# A helical minibinder against chorismate mutase

The binder covers a stretch of helical surface and an adjoining loop on the intracellular chorismate mutase of Actinomycetes. Methionine, isoleucine and leucine side chains lie there among charged residues, and the 78-residue binder lays two helices across them.

Target sequence: MTPQPPHHENKESEMSVDTEAVPDIDDLRKEIDELDAAILAAVQRRTEVSRLIGKARMASGGTRLVHSREMKVIERYSALGPEGKDLAMLLLRLGRGRLGH

Starting binder: QSIKELIEKLAKSNKKVFDYLMKRLIEDVSDIYKNNGDTLSKEQKKELVKQFIKNLKEIDKFYKKLQKEDIEELKKLQ

Predicted starting complex, target first:
Amino acid sequence: MTPQPPHHENKESEMSVDTEAVPDIDDLRKEIDELDAAILAAVQRRTEVSRLIGKARMASGGTRLVHSREMKVIERYSALGPEGKDLAMLLLRLGRGRLGH
Amino acid sequence: QSIKELIEKLAKSNKKVFDYLMKRLIEDVSDIYKNNGDTLSKEQKKELVKQFIKNLKEIDKFYKKLQKEDIEELKKLQ
């Protein structure tokens, strides 16, 4: 009976000090709002970084075609199924600066 | 029949990816011309064609990889 430090998993197993074991829908919606804000910030940052990379390539390369990175991004998001592939393609279009162009 | 819906979803998804990559490749060619004042030297044109062919082969290989993954998912239903 070797006690391990119990503090490492407290976030997943403890949501309320009250006797309730299940969080309220309002608490879950607040978490969704926070996740959506984080996702938006990450997408905005990703878009900025992607555009900087594109500019650097044009300044240095001239005629180089490079598609292998886009395939890797699409493959990564395939973990979310077909909708994940759609999401990847939208993120790639945002990074190029002309969604729907 | 959820199998019919799954087959349609998988087929449509991979076609979208193929069409996206082909469209992007064509747009990249246009961007290269614009970045060089809408003209390329003879040597630049030769290099561009070489790279275009390489990218077509890579797109074909990637598409086949995605189809293979779908086949493996469908085999789980047998």
């Amino acid at each position: 009976m070797t006690p391990q430090p119990p503090h490492h998993e407290n976030k997943e197993s403890e949501m309320s000090v009250d006797t309730e074991a299940v969080p309220d829908i309002d608490d879950l919606r607040k978490e969704i709002d926070e996740l959506d804000a984080a996702i938006l910030a990450a997408v905005q940052r990703r878009t900025e970084v992607s555009r900087l990379i594109g500019k650097a390539r044009m300044a240095s390369g001239g005629t180089r075609l490079v598609h292998s990175r886009e395939m890797k991004v699409i493959e990564r998001y395939s973990a979310l199924g077909p909708e994940g592939k759609d999401l990847a393609m939208l993120l790639l279009r945002l990074g190029r600066g002309r969604l729907g162009h | 029949q959820s199998i019919k819906e799954l087959i349609e979803k998988l087929a449509k998804s991979n076609k979208k990816v193929f069409d996206y990559l082909m469209k992007r490749l064509i747009e990249d060619v246009s961007d290269i011309y614009k970045n060089n004042g809408d003209t390329l030297s003879k040597e630049q044109k030769k290099e561009l064609v070489k790279q275009f062919i390489k990218n077509l082969k890579e797109i074909d290989k990637f598409y086949k990889k995605l189809q293979k993954e779908d086949i493996e998912e469908l085999k789980k239903l047998q």

All structures and outcomes here are computed, with each mutation's effect inferred from a predicted complex and never measured. Each candidate is built on the best design so far and compared with it. Mutated residues always belong to the binder.

## Helix 1 and the target's charged residues

The first candidate is Y20->H + R24->G. Y20 hydrogen-bonds to target E70 and packs against E70, M89, L92 and R93, while R24 forms a salt bridge with E70. Under this variant, interaction with the target is predicted to be disfavoured. H20 keeps the hydrogen bond and adds one to target R96, but glycine cannot replace the salt bridge, and several binder residues let go of target L65. These losses probably outweigh the gain.

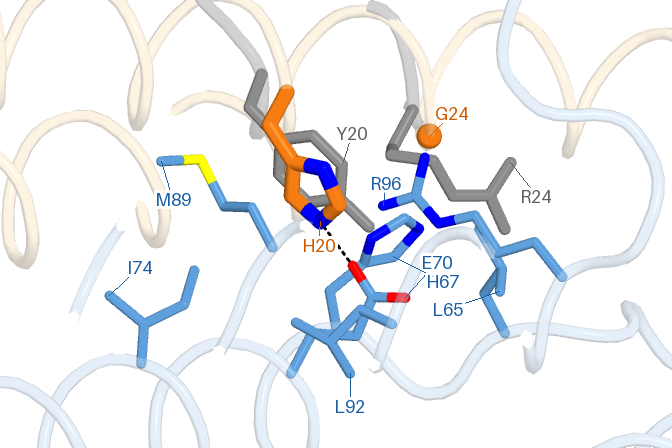
Y20->H + R24->G near target E70, M89, L92 and R96, with old side chains gray, new ones orange and target residues blue. Throughout, dashed lines are the polar contacts of just the one model drawn; a bond that most other predictions lack is treated as absent in the text.

Next comes V17->I + R24->S. V17 sits against target I74, K85 and M89, and R24 pairs with target E70. Introduce these mutations and what you get is a predicted decline in binding. I17 keeps the same partners and S24 hydrogen-bonds to E70, but the charge pairing is gone, as is binder N14's hydrogen bond to target K85. Either loss could contribute.

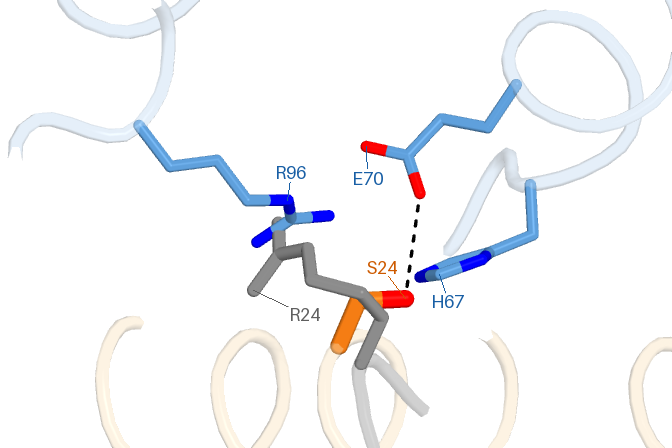
R24->S beside target H67, E70 and R96.

K16->F + L21->G replaces a salt bridge to target D86 and a leucine resting on target M71. In simulations of the complex, this variant is predicted to bind far less favourably than the best design so far. The model cannot place the binder reliably, so new contacts are unknown. Glycine removes packing and tends to destabilize helices, which may compound the lost charge.

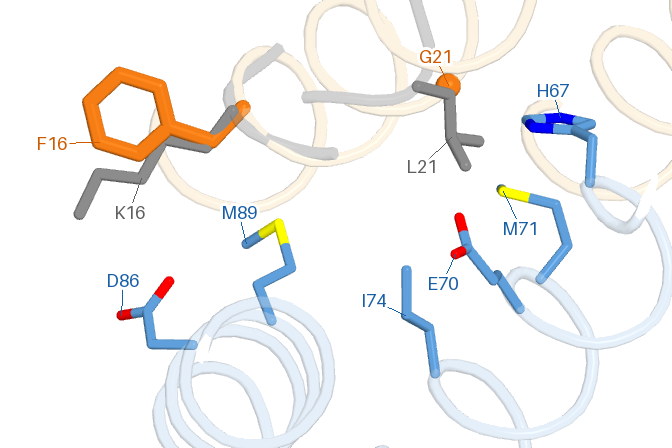
L21->G + K16->F near target M71, I74, D86 and M89.

K16->R + F52->V alters the same partner of target D86, along with a helix 2 ring that lies on target L65. Predicted affinity turns out essentially unchanged. Arginine preserves the salt bridge, while V52 only grazes L65, suggesting that the large ring is dispensable. With no clear gain, neither mutation is kept.

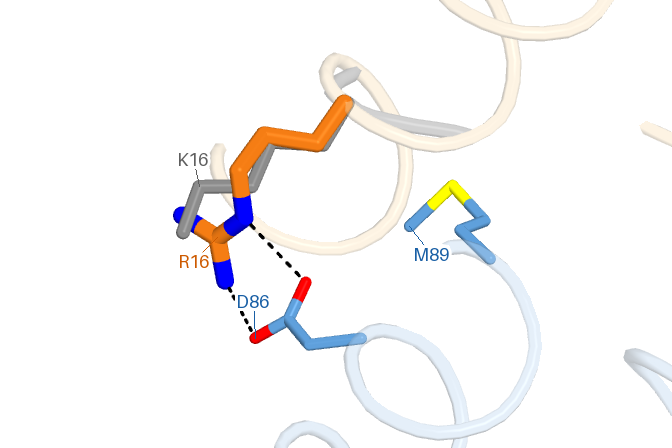
K16->R beside target D86 and M89.

## Between the helices, around target M71 and I74

In L21->W + E69->I, the residues replaced are the leucine on target M71 and a glutamate close to the like charge of target E75. Against the best design so far, this pair likely loses on predicted binding by a wide margin. W21 reaches target E70, M71 and I74, but binder Y20 loses E70 and binder F62 loses target E75. The bulky ring may displace its neighbours, outweighing any relief of repulsion at position 69.

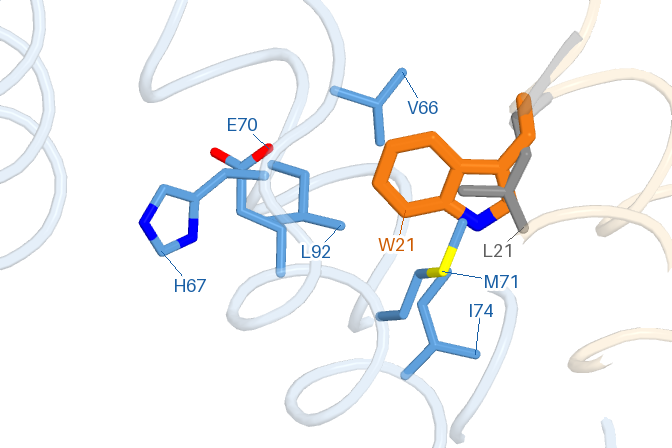
L21->W among target E70, M71, I74 and L92.

V17->L + E69->Q changes that glutamate again, together with the valine that touches target I74, K85 and M89. Under this variant, interaction is predicted to be strongly disfavoured. L17 retains only I74, Q69 hardly reaches the target, and binder N14, Y20 and L21 all lose contacts. Leucine's shape may fit poorly, though this and the previous candidate also share the loss of E69.

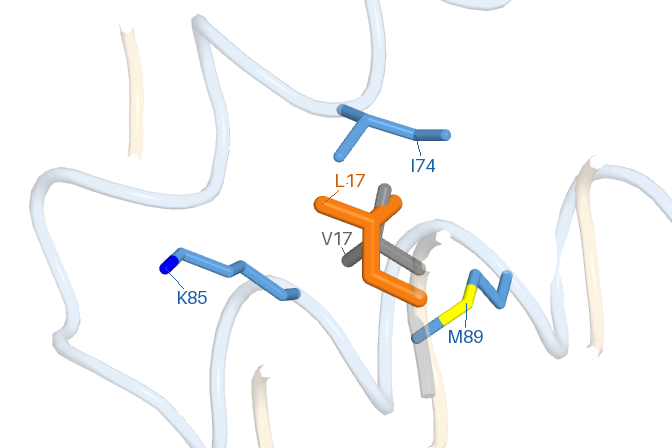
V17->L beside target I74, K85 and M89.

D28->P + N55->T changes an aspartate that skims target L65 and R96, and an asparagine that packs on target H67. Introduce both and the expected result is a steep decline in binding. No trustworthy arrangement of the complex emerges. Proline lacks the backbone NH that a helix needs, making it the likelier cause, although threonine's part cannot be separated.

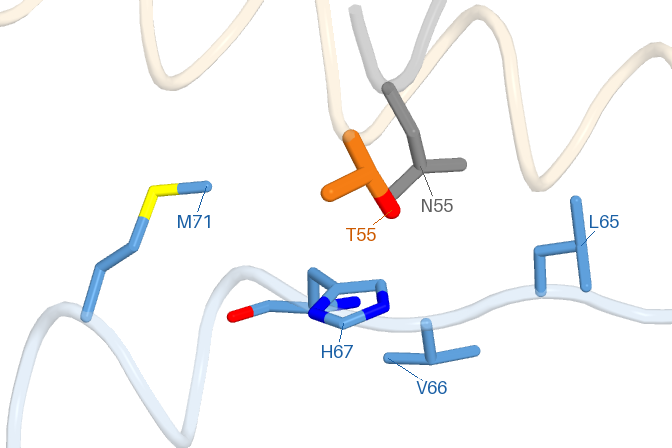
N55->T near target L65, V66, H67 and M71, with the variant laid onto the earlier design's pose.

L21->A + I59->M alters residues on opposite helices that both touch target M71. The simulated variant is expected to bind less favourably than the best design so far. Both still reach M71, and M59 adds target H67, but binder N14 loses its bond to target K85 and Y20 stops packing on target E70. Alanine may fill the space too sparsely to hold these neighbours in place.

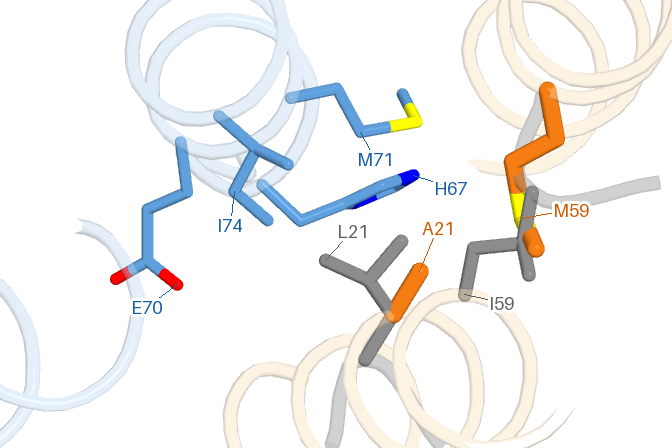
L21->A + I59->M around target H67, E70, M71 and I74.

## The target face from P82 to R93

S13->F + L66->M replaces a serine against target P82 and a leucine just within reach of target K85. Computed affinity turns out lower. Yet F13 spreads over target P82, E83 and D86, and M66 packs on K85. More contact is not automatically better: a greasy ring may be a poor neighbour for carboxylates that prefer water.

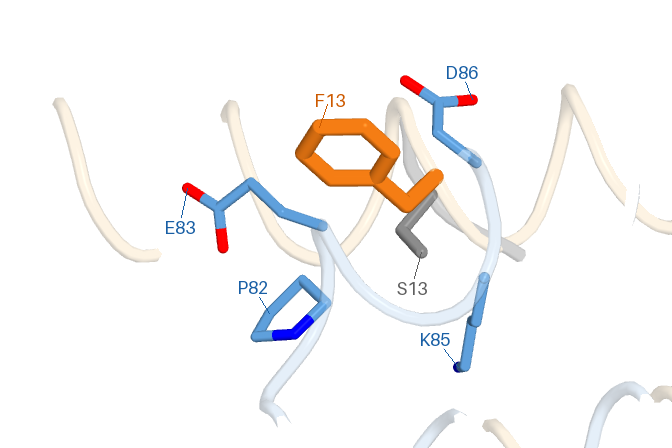
S13->F beside target P82, E83, K85 and D86.

Y20->I + L66->Y changes that same leucine and the tyrosine spanning target E70, M89, L92 and R93. Against the best design so far, it likely loses heavily on modelled binding. The binder's placement is too uncertain to read contacts from. A short, branched isoleucine may fail to cover what the ring did, or Y66 may be too bulky.

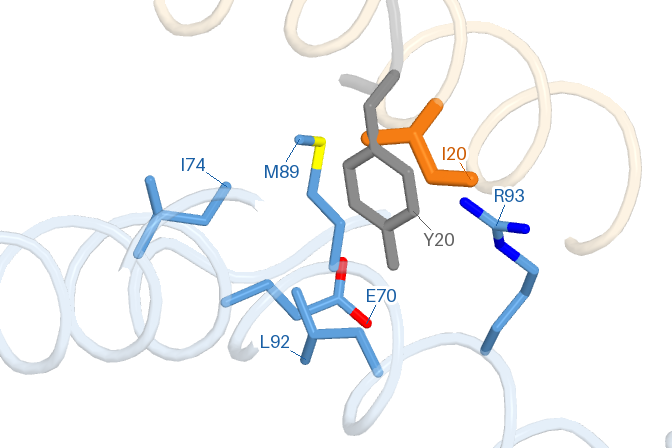
Y20->I near target E70, I74, M89, L92 and R93.

K16->M + Y20->W replaces that tyrosine and the lysine paired with target D86. Under this variant, interaction is expected to be sharply disfavoured. W20 packs on target I74, M89, L92 and R93 without bonding to E70, while M16 only brushes D86 and M89. The lost salt bridge, an oversized ring or both could be responsible.

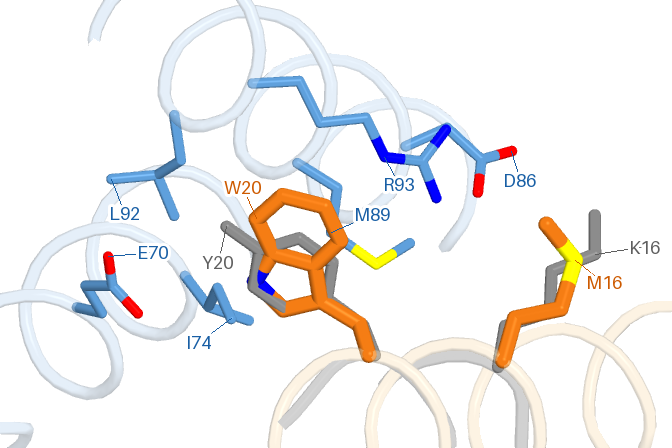
Y20->W + K16->M near target I74, D86, M89, L92 and R93.

## Helix 2 along the target's loop and adjoining helix

Q44->K + I59->G changes residues that pack on target T63 and M71, respectively. Introduce the pair and predicted binding declines. K44 still touches T63, whereas G59 has almost no contact with M71. Lost hydrophobic packing and a more flexible helix are the likeliest explanation.

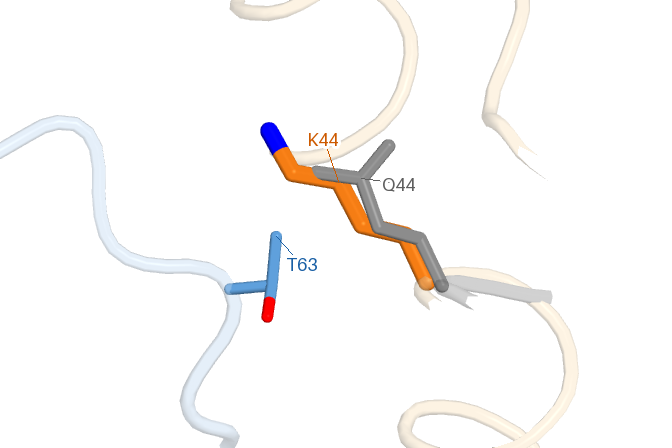
Q44->K beside target T63, with the old binder laid onto the new pose.

L21->Q + F62->I replaces the leucine on target M71 and a ring covering target M71, I74 and E75. In simulations, this variant is predicted to bind less favourably than the best design so far. Q21 stays on M71, but I62 trades I74 for target K72, and binder V17 loses target M89. A polar amide and a smaller side chain probably cover this hydrophobic patch less well.

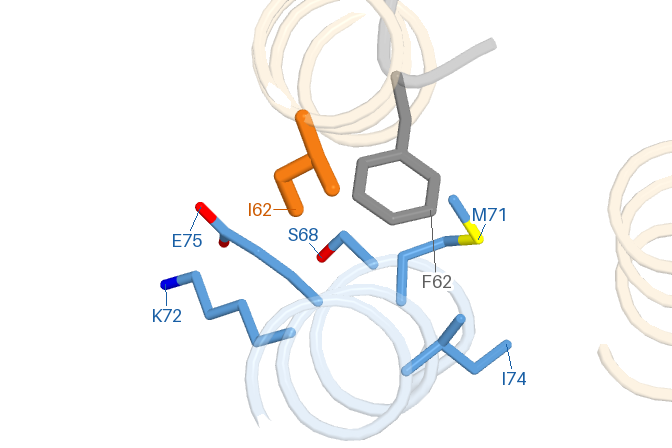
F62->I near target M71, K72, I74 and E75.

## The rim near target M58 and T63

In K23->N + N35->V, the lysine scarcely meets target H101, while the asparagine packs on target M58 and hydrogen-bonds to its backbone. Predicted affinity comes out about the same, so the pair is not kept. N23 has no lasting contact, and V35 keeps the packing without the bond. An exposed hydrogen bond may be worth little because water can replace it.

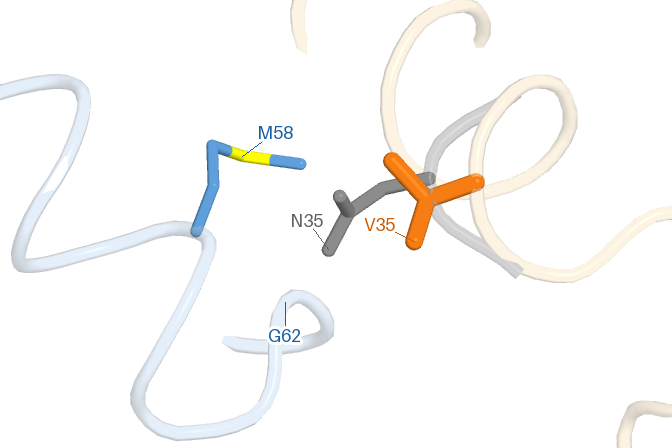
N35->V beside target M58 and G62.

K16->Y + I32->Y replaces the salt bridge to target D86 and an isoleucine lying on target T63 and L65. Against the best design so far, this candidate likely loses on computed binding. Y16 merely skims target D86 and M89, and Y32 finds no stable partner. Both rings seem to give up an interaction without supplying another.

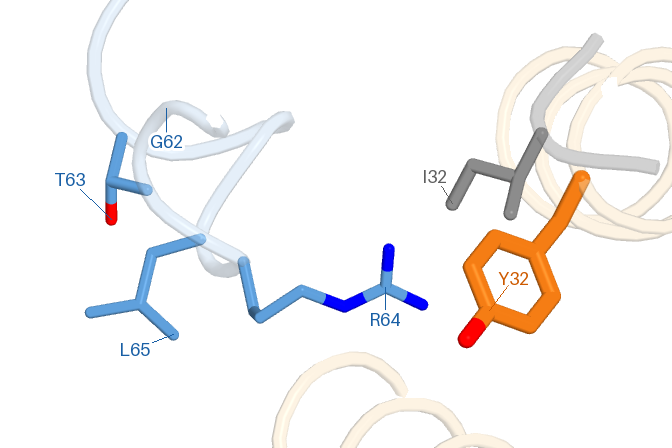
I32->Y near target G62, T63, R64 and L65.

N35->Q + E47->L changes the asparagine bonded to target M58 and a glutamate that grazes target T63. Under this variant, interaction is predicted to be largely unaffected, and the best design so far stays. Q35 only brushes target M58 and G62, and L47 remains marginal. This again suggests that the bond to M58 matters little.

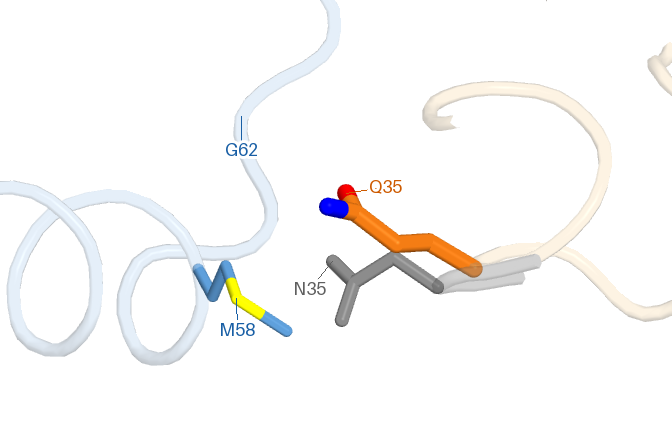
N35->Q beside target M58 and G62.

## The target's methionines and arginines

Y20->F + E58->F removes the hydroxyl that bonds to target E70 and replaces a glutamate barely in contact with target M71. Introduce these and what you get is a predicted improvement in binding, so both are carried forward. F20 packs on target I74, M89, L92 and R93, F58 settles on M71, and binder L21 now also reaches I74. Better hydrophobic coverage plausibly outweighs the lost hydrogen bond. W20 touched the same residues as F20, so ring size or the accompanying mutation may make the difference. Neither phenylalanine is tested alone.

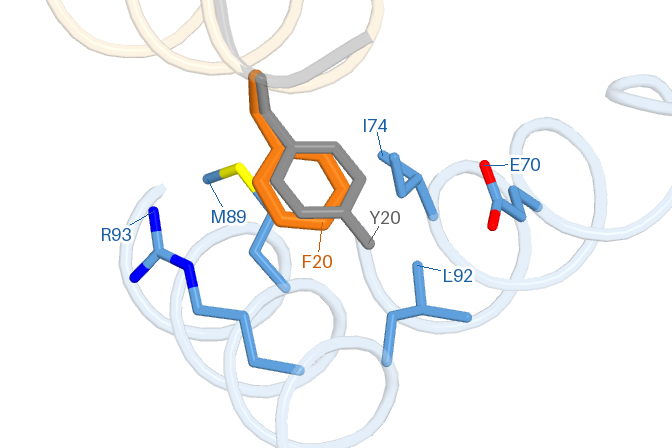
Y20->F near target E70, I74, M89, L92 and R93.

D31->N + T39->K is built on that new design, where D31 forms a salt bridge with target R98 and T39 sits in a binder loop with no persistent target contact. In simulations, this variant is predicted to bind more favourably than the best design so far, and both mutations are kept. Neither N31 nor K39 holds a contact with the target, so their own contacts do not explain the gain.

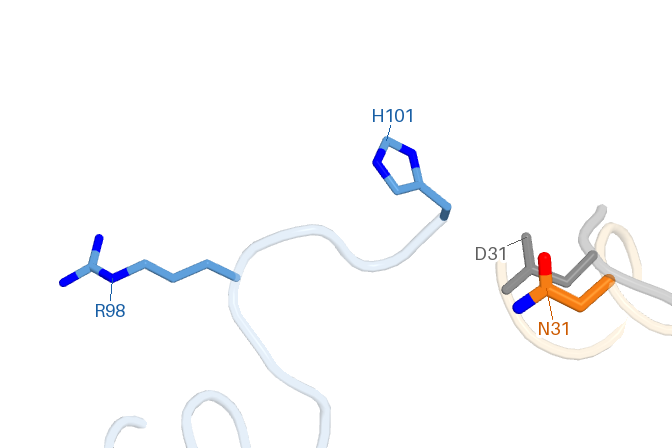
D31->N near target R98 and H101.

## The whole interface

The best design overall carries Y20->F + D31->N + T39->K + E58->F. It is predicted to bind better than the start, with a confidently modelled interface.

Its sequence: QSIKELIEKLAKSNKKVFDFLMKRLIEDVSNIYKNNGDKLSKEQKKELVKQFIKNLKFIDKFYKKLQKEDIEELKKLQ

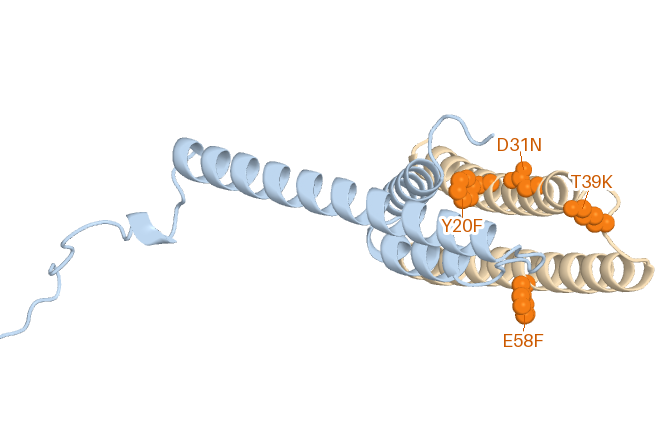
The final complex, with the target pale blue, the binder pale orange and side chains that differ from the start as orange spheres.

Because mutations come in pairs, preferences at single positions remain inferences. The predictions favour a hydrophobic centre over target M71, I74, M89 and L92. The binder supplies it with a compact valine at 17, leucine at 21 and phenylalanines at 20, 58 and 62, with isoleucine retained at 59.

Around that centre, the favoured design matches charges. Binder position 16 suits lysine or arginine opposite target D86, and R24 pairs with target E70. Binder K9 and K65 meet target E83 and E75, while E27 and D28 meet target R96, although these pairings are not individually tested. Binder V29, I32 and Q51 hold target L65, whereas positions 35, 47 and 52 appear tolerant.

The predictions argue against glycine or proline in the contacting helices, tryptophan at 20 or 21, large rings at 13 or 32, and losing the positive charge at 16 or 24. They favour side chains that fit the hydrophobic patch closely while leaving the surrounding contacts in place.